# Designing a minibinder for a PqqD family chaperone

The target is the HPr-rel-A system PqqD family peptide chaperone from Symmachiella, possibly just one domain of it.

Target sequence: MGTFQWRNWDETETILFHTASGDTHVLSPPAAVVLKELEHASLPFEEIVKRVTISLGDVHDDSLADQVEQLLDDFDQLGLIEPVT

Starting binder: HRERTASAEQAVRRRREIEALIAAGERPPLHGALVFTAAEAARLIRESPSPKFRLLLRSAVDRDREQDPGGEVLVVVVYGDRGALLALINN

Here is the predicted structure of the unmutated complex.
């Protein structure tokens, strides 16, 4: 059974059940894209930003990069992601 | 060059840390997410002035129950711009 159990809710929101913690997350589109990219891959910050930019198709500026950085910090605090050693 | 990936191994320790903060009357210092306890989520499902937020929380809780029918919904985390989240909760 996978660590992330996904359900689309509507055009914008995605619901994620995190098996290991038992927590439920209601994800914005950028948050969902980041976690889907990291579910089966190990990626550095710059590659994550590139993939989010491509997937969303709209915003390609420093604001998006800042948003991804903040998401990664939040995900780390919540135990959704970890560094690769 | 620090790489990141999805985690299962640190989740239990992080969960206990969050529980300790909540027990102390605090919340984790998140940039773009809000953490709700099961009790808070239940109250907001009944009482929030926002029909969309109530439905969203209900859907999240129901999904949690489908995946863990014997468990307790301990934490629901809702992501977005903080100002927009607070407006959503209160409107």
């Amino acid at each position: 059974m996978g660590t992330f159990q996904w359900r689309n809710w509507d055009e914008t929101e995605t619901i994620l059940f995190h098996t290991a913690s038992g927590d439920t997350h209601v994800l914005s589109p950028p948050a969902a894209v980041v976690l889907k990219e990291l579910e089966h891959a190990s990626l550095p910050f710059e590659e994550i930003v590139k993939r989010v930019t491509i997937s969303l198709g709209d915003v390609h500026d420093d604001s998006l990069a800042d948003q991804v950085e903040q998401l990664l910090d939040d995900f780390d605090q919540l135990g959704l992601i970890e560094p690769v050693t | 060059h620090r790489e990141r990936t999805a985690s299962a191994e640190q989740a239990v320790r992080r969960r206990r840390e969050i529980e300790a903060l909540i027990a102390a009357g605090e919340r984790p210092p998140l940039h773009g997410a809000l953490v709700f306890t099961a009790a808070e989520a239940a109250r907001l499902i009944r009482e929030s002035p926002s029909p969309k937020f109530r439905l969203l929380l209900r859907s999240a809780v129901d999904r949690d129950r489908e995946q863990d029918p014997g468990g307790e919904v301990l934490v629901v985390v809702v992501y977005g711009d903080r100002g927009a989240l607070l407006a959503l909760i209160n409107n």

All structures and binding effects here are computed predictions that only experiments could confirm.

## Design 1

Q: Binder Arg14 lies against target Gln77, Leu78 and Gly79 and hydrogen-bonds to the Asp76 backbone, while binder Arg63 touches target Ile15. What do Arg14Lys and Arg63Phe do together?

A: The modelled interface improves, and this becomes the reference. Lys14 keeps only Leu78 and Gly79, but Phe63 spreads across target Gln5, Arg7, Ile15, Leu16 and Phe17. An aromatic ring plausibly suits this partly hydrophobic strand surface, though neither swap is isolated.

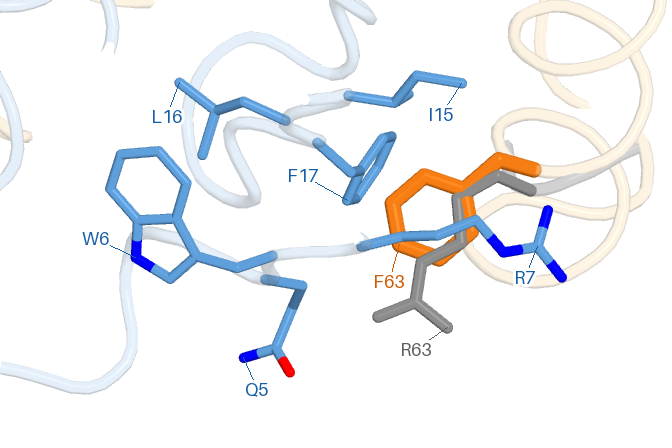
Arg63Phe near target Gln5, Arg7, Ile15 and Phe17, with the old side chain gray, the new one orange and target residues blue. Each close-up shows one of several predicted models, with close polar atoms joined by dashes; only those that persist from model to model count as bonds in the text.

## Design 2

Q: Ile18, in the binder's first helix, rests on target Leu78. How does Ile18Arg fare?

A: It brings a predicted gain and joins the reference. Arg18 still touches Leu78, hydrogen-bonds to its backbone and forms a salt bridge with target Asp23. Arginine probably fits because its stem can pack while its charged tip reaches polar partners.

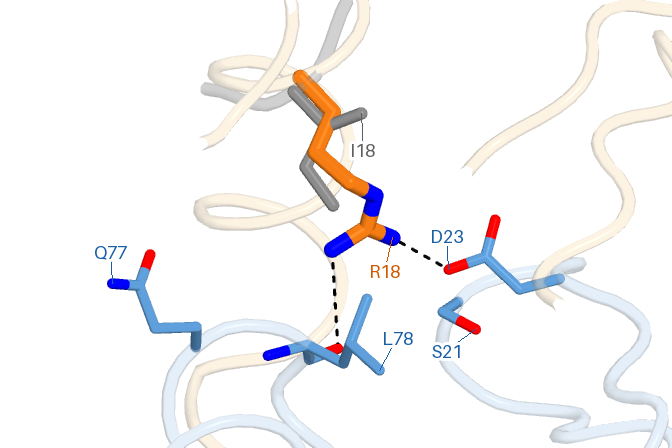
Ile18Arg beside target Asp23 and Leu78.

## Design 3

Q: Binder Glu3 touches target Ser42, Leu43 and Pro44 and shares a backbone hydrogen bond with Val84. What follows from Glu3Trp?

A: The ranking holds steady, so the reference stays. Trp3 reaches target Leu38, Ile48, Leu72 and Ile81, among others, but binder Arg4 and Thr5 lose hydrogen bonds to the target backbone. New packing may simply offset the disturbed strand.

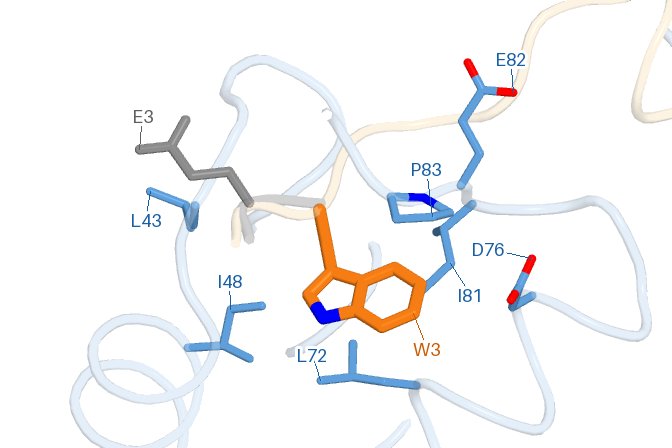
Glu3Trp among target Leu43, Ile48, Leu72 and Ile81.

## Design 4

Q: Binder Lys14 now contacts target Gln77, Leu78 and Gly79, and binder Ser59 grazes target Trp9 and Ile15. What about Lys14Tyr with Ser59Leu?

A: The pair ranks worse and is dropped. Leu59 meets Trp9, Tyr14 lets go of Gly79, and binder Arg15 loses its salt bridge to target Asp23 and two hydrogen bonds. The ring may unsettle its neighbor, but either swap could be responsible.

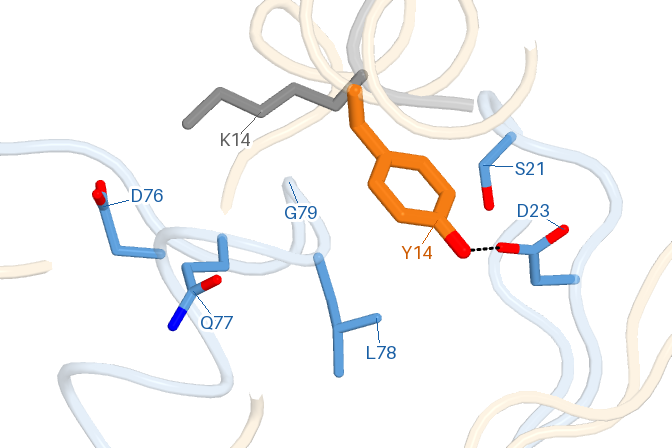
Lys14Tyr near target Gln77, Leu78 and Gly79.

## Design 5

Q: Binder Arg2 touches target Pro83, and binder Asp64 hydrogen-bonds to target Thr24. Do Arg2Thr and Asp64Asn change anything?

A: The prediction hardly moves, and neither is kept. Thr2 still meets Pro83, while Asn64 retains the Thr24 bond and adds one to the target's Gly22 backbone. These contacts apparently need neither original charge.

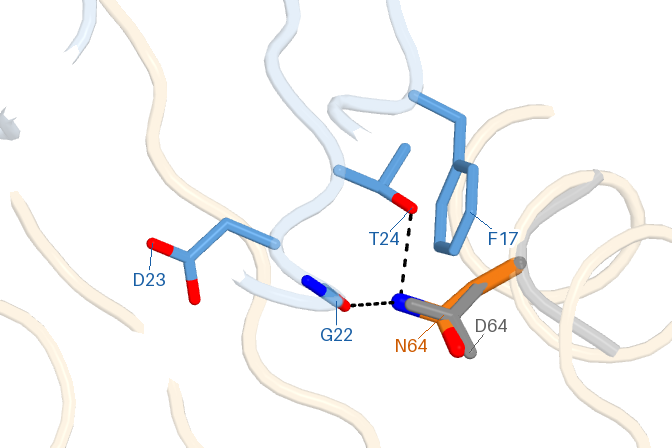
Asp64Asn beside target Gly22 and Thr24.

## Design 6

Q: Ala11, in the binder's first helix, sits against target His18. What is the effect of Ala11Lys?

A: The modelled interface deteriorates, so alanine stays. Lys11 forms a salt bridge with target Glu82 but leaves His18, and binder Lys14 and Arg15 lose contacts. A long side chain may disturb how this helix sits.

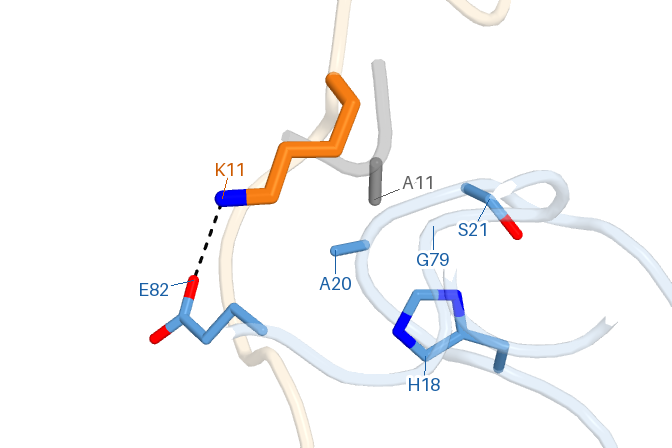
Ala11Lys near target His18 and Glu82.

## Design 7

Q: Binder Lys14 lies along target Gln77 to Gly79, and binder Ser59 only brushes target Trp9 and Ile15. Where do Lys14Arg and Ser59Asp lead?

A: They rank level with the reference and are not adopted. Arg14 covers the same residues, while Asp59 pairs with target Arg7 and hydrogen-bonds to Trp9. Lysine and arginine look interchangeable here, which hints that Phe63 drove the gain in design 1.

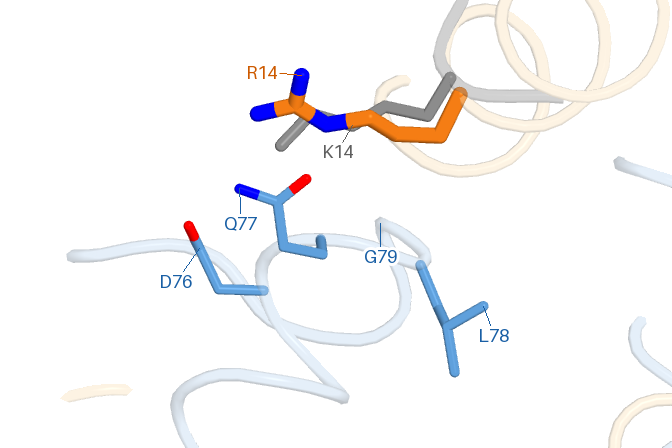
Lys14Arg alongside target Gln77, Leu78 and Gly79.

## Design 8

Q: Binder Glu3 lies by target Ser42 to Pro44, and binder Ser59 sits at the edge of target Trp9. What if Glu3Trp comes with Ser59Ala?

A: There is no clear predicted change, and the reference stands. Trp3 makes the same trade of strand hydrogen bonds for packing, and Ala59 touches Trp9. Since Glu3Trp alone was neutral, the serine hydroxyl seems dispensable.

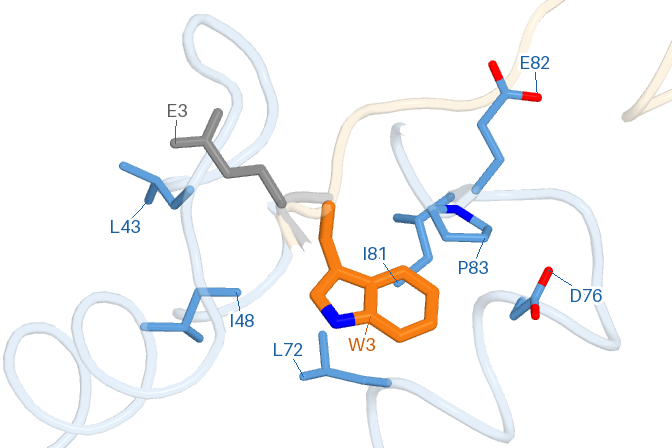
Glu3Trp near target Leu43, Ile48, Leu72 and Ile81.

## Design 9

Q: Binder Asp64 rests on target Thr24 and hydrogen-bonds to it. What does Asp64Asn do alone?

A: It ranks about the same and is set aside. Asn64 keeps Thr24, touches target Phe17 and bonds to the Gly22 backbone. Either polar group seems adequate, perhaps because hydrogen bonds here merely replace those to water.

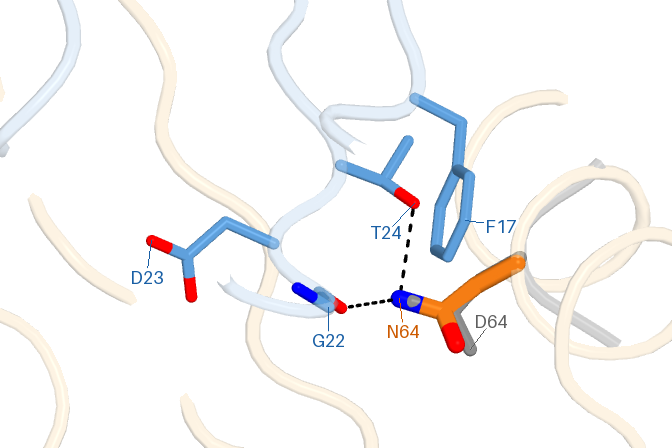
Asp64Asn with target Phe17, Gly22 and Thr24.

## Design 10

Q: Binder Thr5 hydrogen-bonds to the backbone of target Leu38 and Ala41, touches Ser42 and Val84, and pairs backbones with Glu82. How is Thr5Val received?

A: The ranking is unmoved, so threonine remains. Val5 lacks the hydroxyl and its bonds but preserves the packing and backbone pairing. The shared branched shape, well suited to strands, may be what matters.

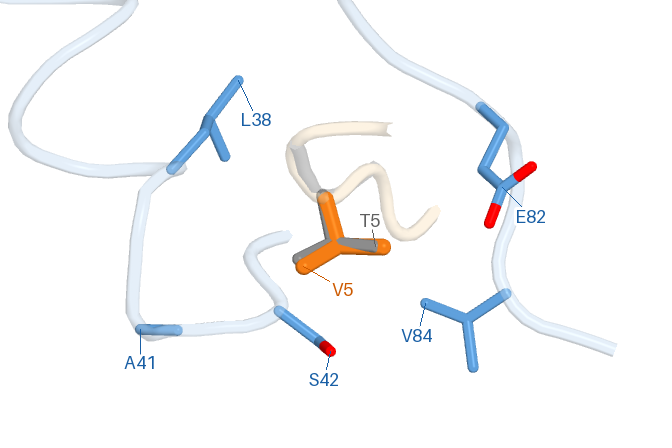
Thr5Val among target Leu38, Ala41, Ser42, Glu82 and Val84.

## Design 11

Q: Binder Arg18 links target Asp23 with Leu78. What happens with Arg18His?

A: A predicted loss follows, and arginine is retained. His18 touches target Gln77 and Leu78 but makes neither the salt bridge nor the backbone bond. Like the original isoleucine, it is shorter and largely uncharged, suggesting that reach and positive charge count here.

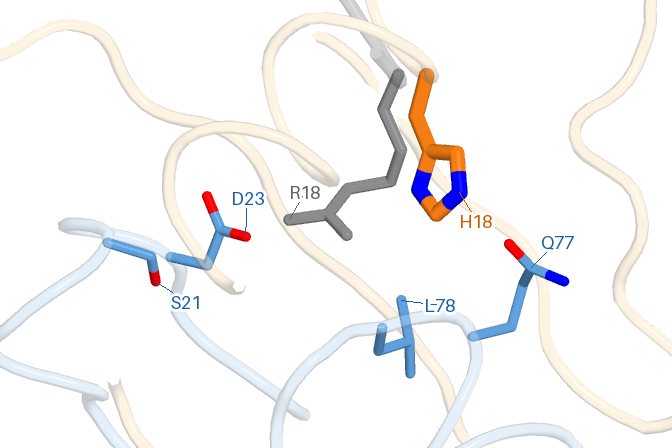
Arg18His near target Asp23, Gln77 and Leu78.

## Design 12

Q: Binder Phe63 covers target Gln5, Arg7, Ile15 and Phe17. Does Phe63Tyr make a difference?

A: The two rank alike, and phenylalanine stays. Tyr63 covers the same patch and adds a hydrogen bond to the Gln5 backbone. The ring probably does the work in both.

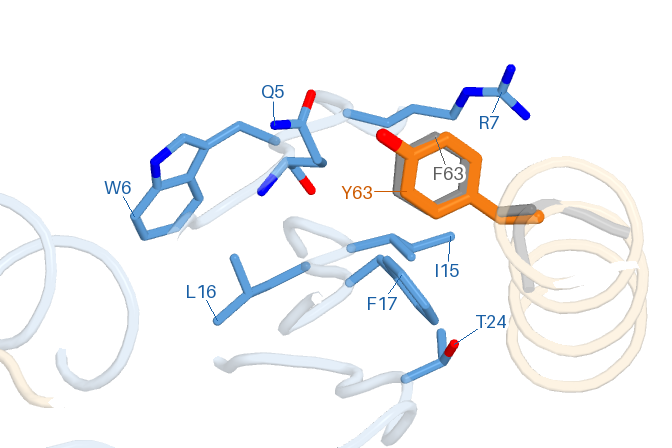
Phe63Tyr against target Gln5, Arg7, Ile15 and Phe17.

## Design 13

Q: Val75, on a binder strand, makes only glancing contact with target Thr24 and Val26. What comes of Val75Leu?

A: The modelled interface is no better or worse, and the swap is left behind. Leu75 reaches Thr24, probably too small an addition to matter.

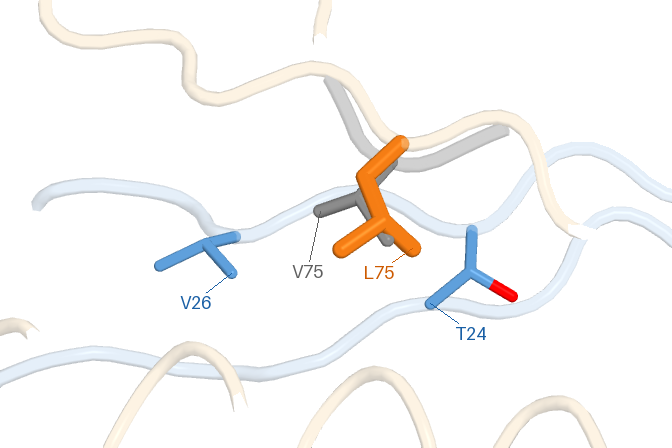
Val75Leu near target Thr24 and Val26.

## Design 14

Q: Binder Arg15 forms a salt bridge with target Asp23 and bonds to the Ser21 and Gly22 backbone, while binder Phe63 covers target Ile15 and Phe17. How do Arg15Gln and Phe63Tyr fare?

A: Together they rank worse and are discarded. Tyr63 keeps its patch, but Gln15 only touches Ser21. Because Phe63Tyr alone was neutral, losing arginine's charge and hydrogen bonds is the likely cause.

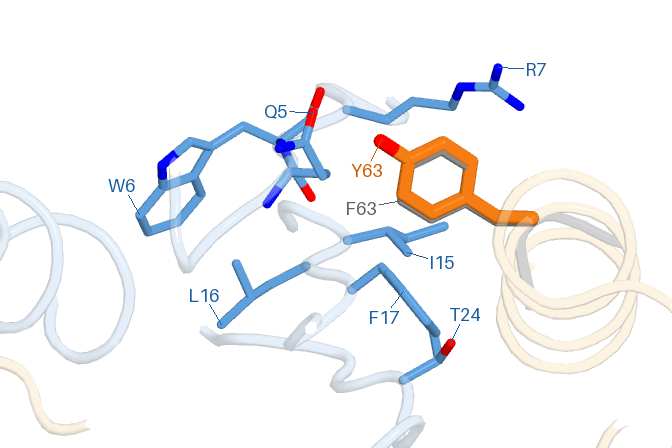
Phe63Tyr near target Gln5, Trp6, Ile15 and Phe17.

## Design 15

Q: Binder Ala8 skims target His18 and Ala20, and binder Lys14 lies on target Gln77 to Gly79. What do Ala8Arg and Lys14Glu bring?

A: They bring a predicted loss, leaving the reference in place. Arg8 touches target Met1, and Glu14 retains only Gly79. Negative charge may be unwelcome at the end of this acidic target helix, although the two effects cannot be separated.

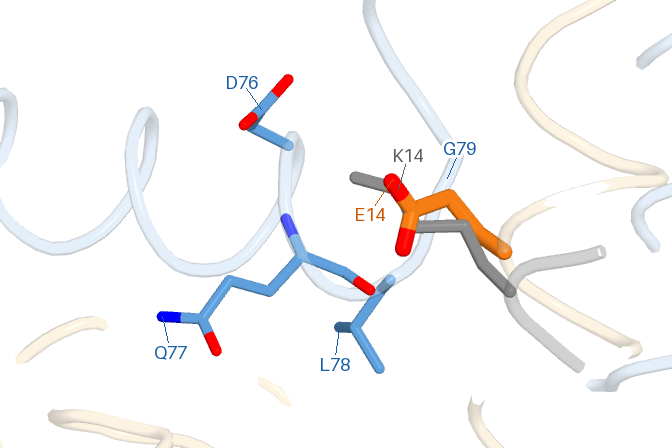
Lys14Glu near target Asp76, Gln77, Leu78 and Gly79.

## Design 16

Q: Binder Glu66 forms a salt bridge with target Arg7. What is the result of Glu66Ala?

A: The ranking is essentially unchanged, and the reference keeps glutamate. Ala66 makes no lasting contact with the target. The bridge seems to contribute little, as is common for charge pairs exposed to water.

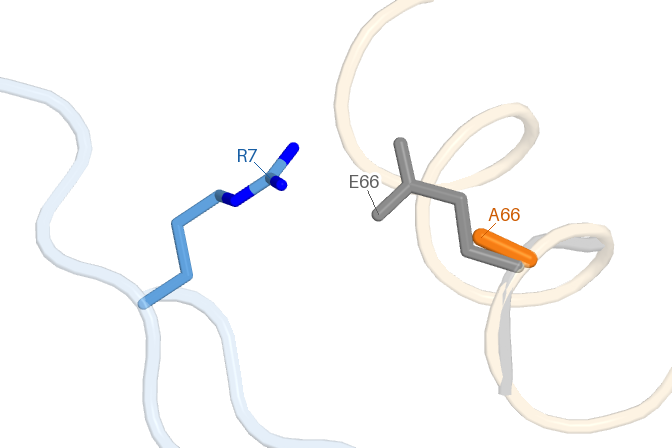
Glu66Ala near target Arg7.

## Design 17

Q: Ala33, on a binder strand, just reaches target Asp74. How does Ala33Val compare?

A: It ranks worse and is not kept. Val33 presses against target Asp74 and Leu78. Crowding the charged aspartate with a nonpolar group may be costly, though the contacts offer no firm explanation.

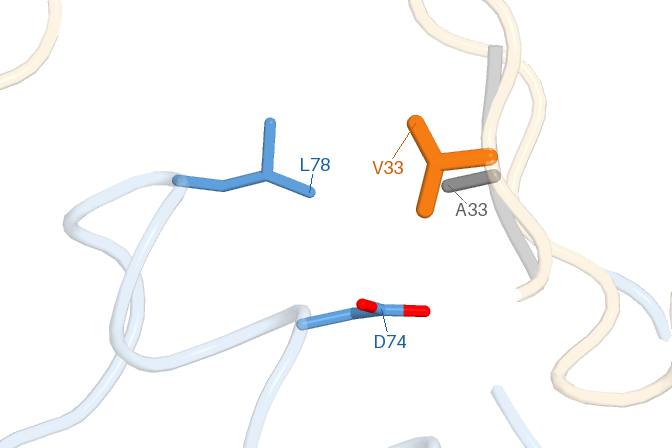
Ala33Val beside target Asp74 and Leu78.

## Design 18

Q: Binder His31 touches target Gln70, Asp73 and Asp74, and its backbone hydrogen-bonds to Asp74. What does His31Asn do?

A: The prediction stays level, so the reference is unchanged. Asn31 gives up the packing but keeps the backbone bond, and binder Ala33 adds another to Asp74. This loop may rely mainly on its backbone.

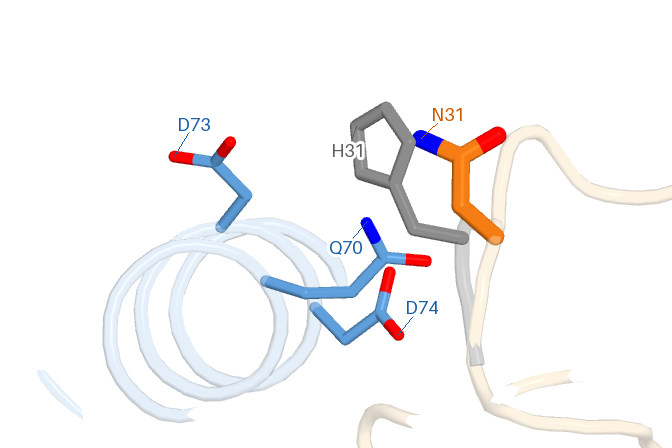
His31Asn near target Gln70, Asp73 and Asp74.

## Design 19

Q: Binder Ala11 contacts only target His18. What happens with Ala11Met?

A: The modelled interface deteriorates, and the swap is dropped. Met11 keeps His18 and adds target Phe4 and Leu80, so its contacts alone do not explain the loss. With lysine also ranking worse, size seems a likelier problem than charge.

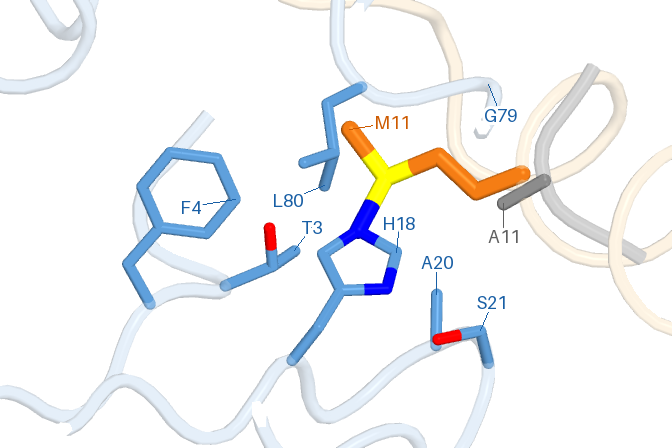
Ala11Met among target Phe4, His18 and Leu80.

## What this target wants

The best design is design 2, which carries Arg14Lys, Ile18Arg and Arg63Phe and ranks better than the start.

Final binder: HRERTASAEQAVRKRREREALIAAGERPPLHGALVFTAAEAARLIRESPSPKFRLLLRSAVDFDREQDPGGEVLVVVVYGDRGALLALINN

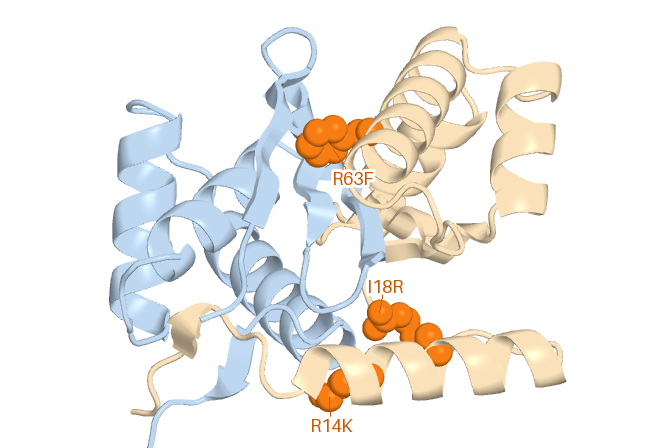
The final complex, with the target pale blue, the binder pale orange and the changed side chains as orange spheres.

The predictions favor arginine at binder positions 15 and 18, where both reach target Asp23 and nearby backbone. They also favor phenylalanine or tyrosine at binder 63, over target Ile15 and Phe17. Lysine or arginine serves at binder 14.

Backbone hydrogen bonds support the modelled interface at binder residues 3 to 7, 31 and 32, and along the strand from 74 to 78, which pairs with target Thr24 to Ser28. Binder Leu30 packs on target Leu78, and binder Leu55 and Leu56 on target Trp9, though these leucines were never varied.

Binder positions 2, 3, 5, 31, 59, 64, 66 and 75 each tolerate a swap without predicted benefit. The predictions argue against enlarging binder Ala11 or Ala33, against giving up Arg15 or Arg18 and, less certainly, against tyrosine or glutamate at binder 14.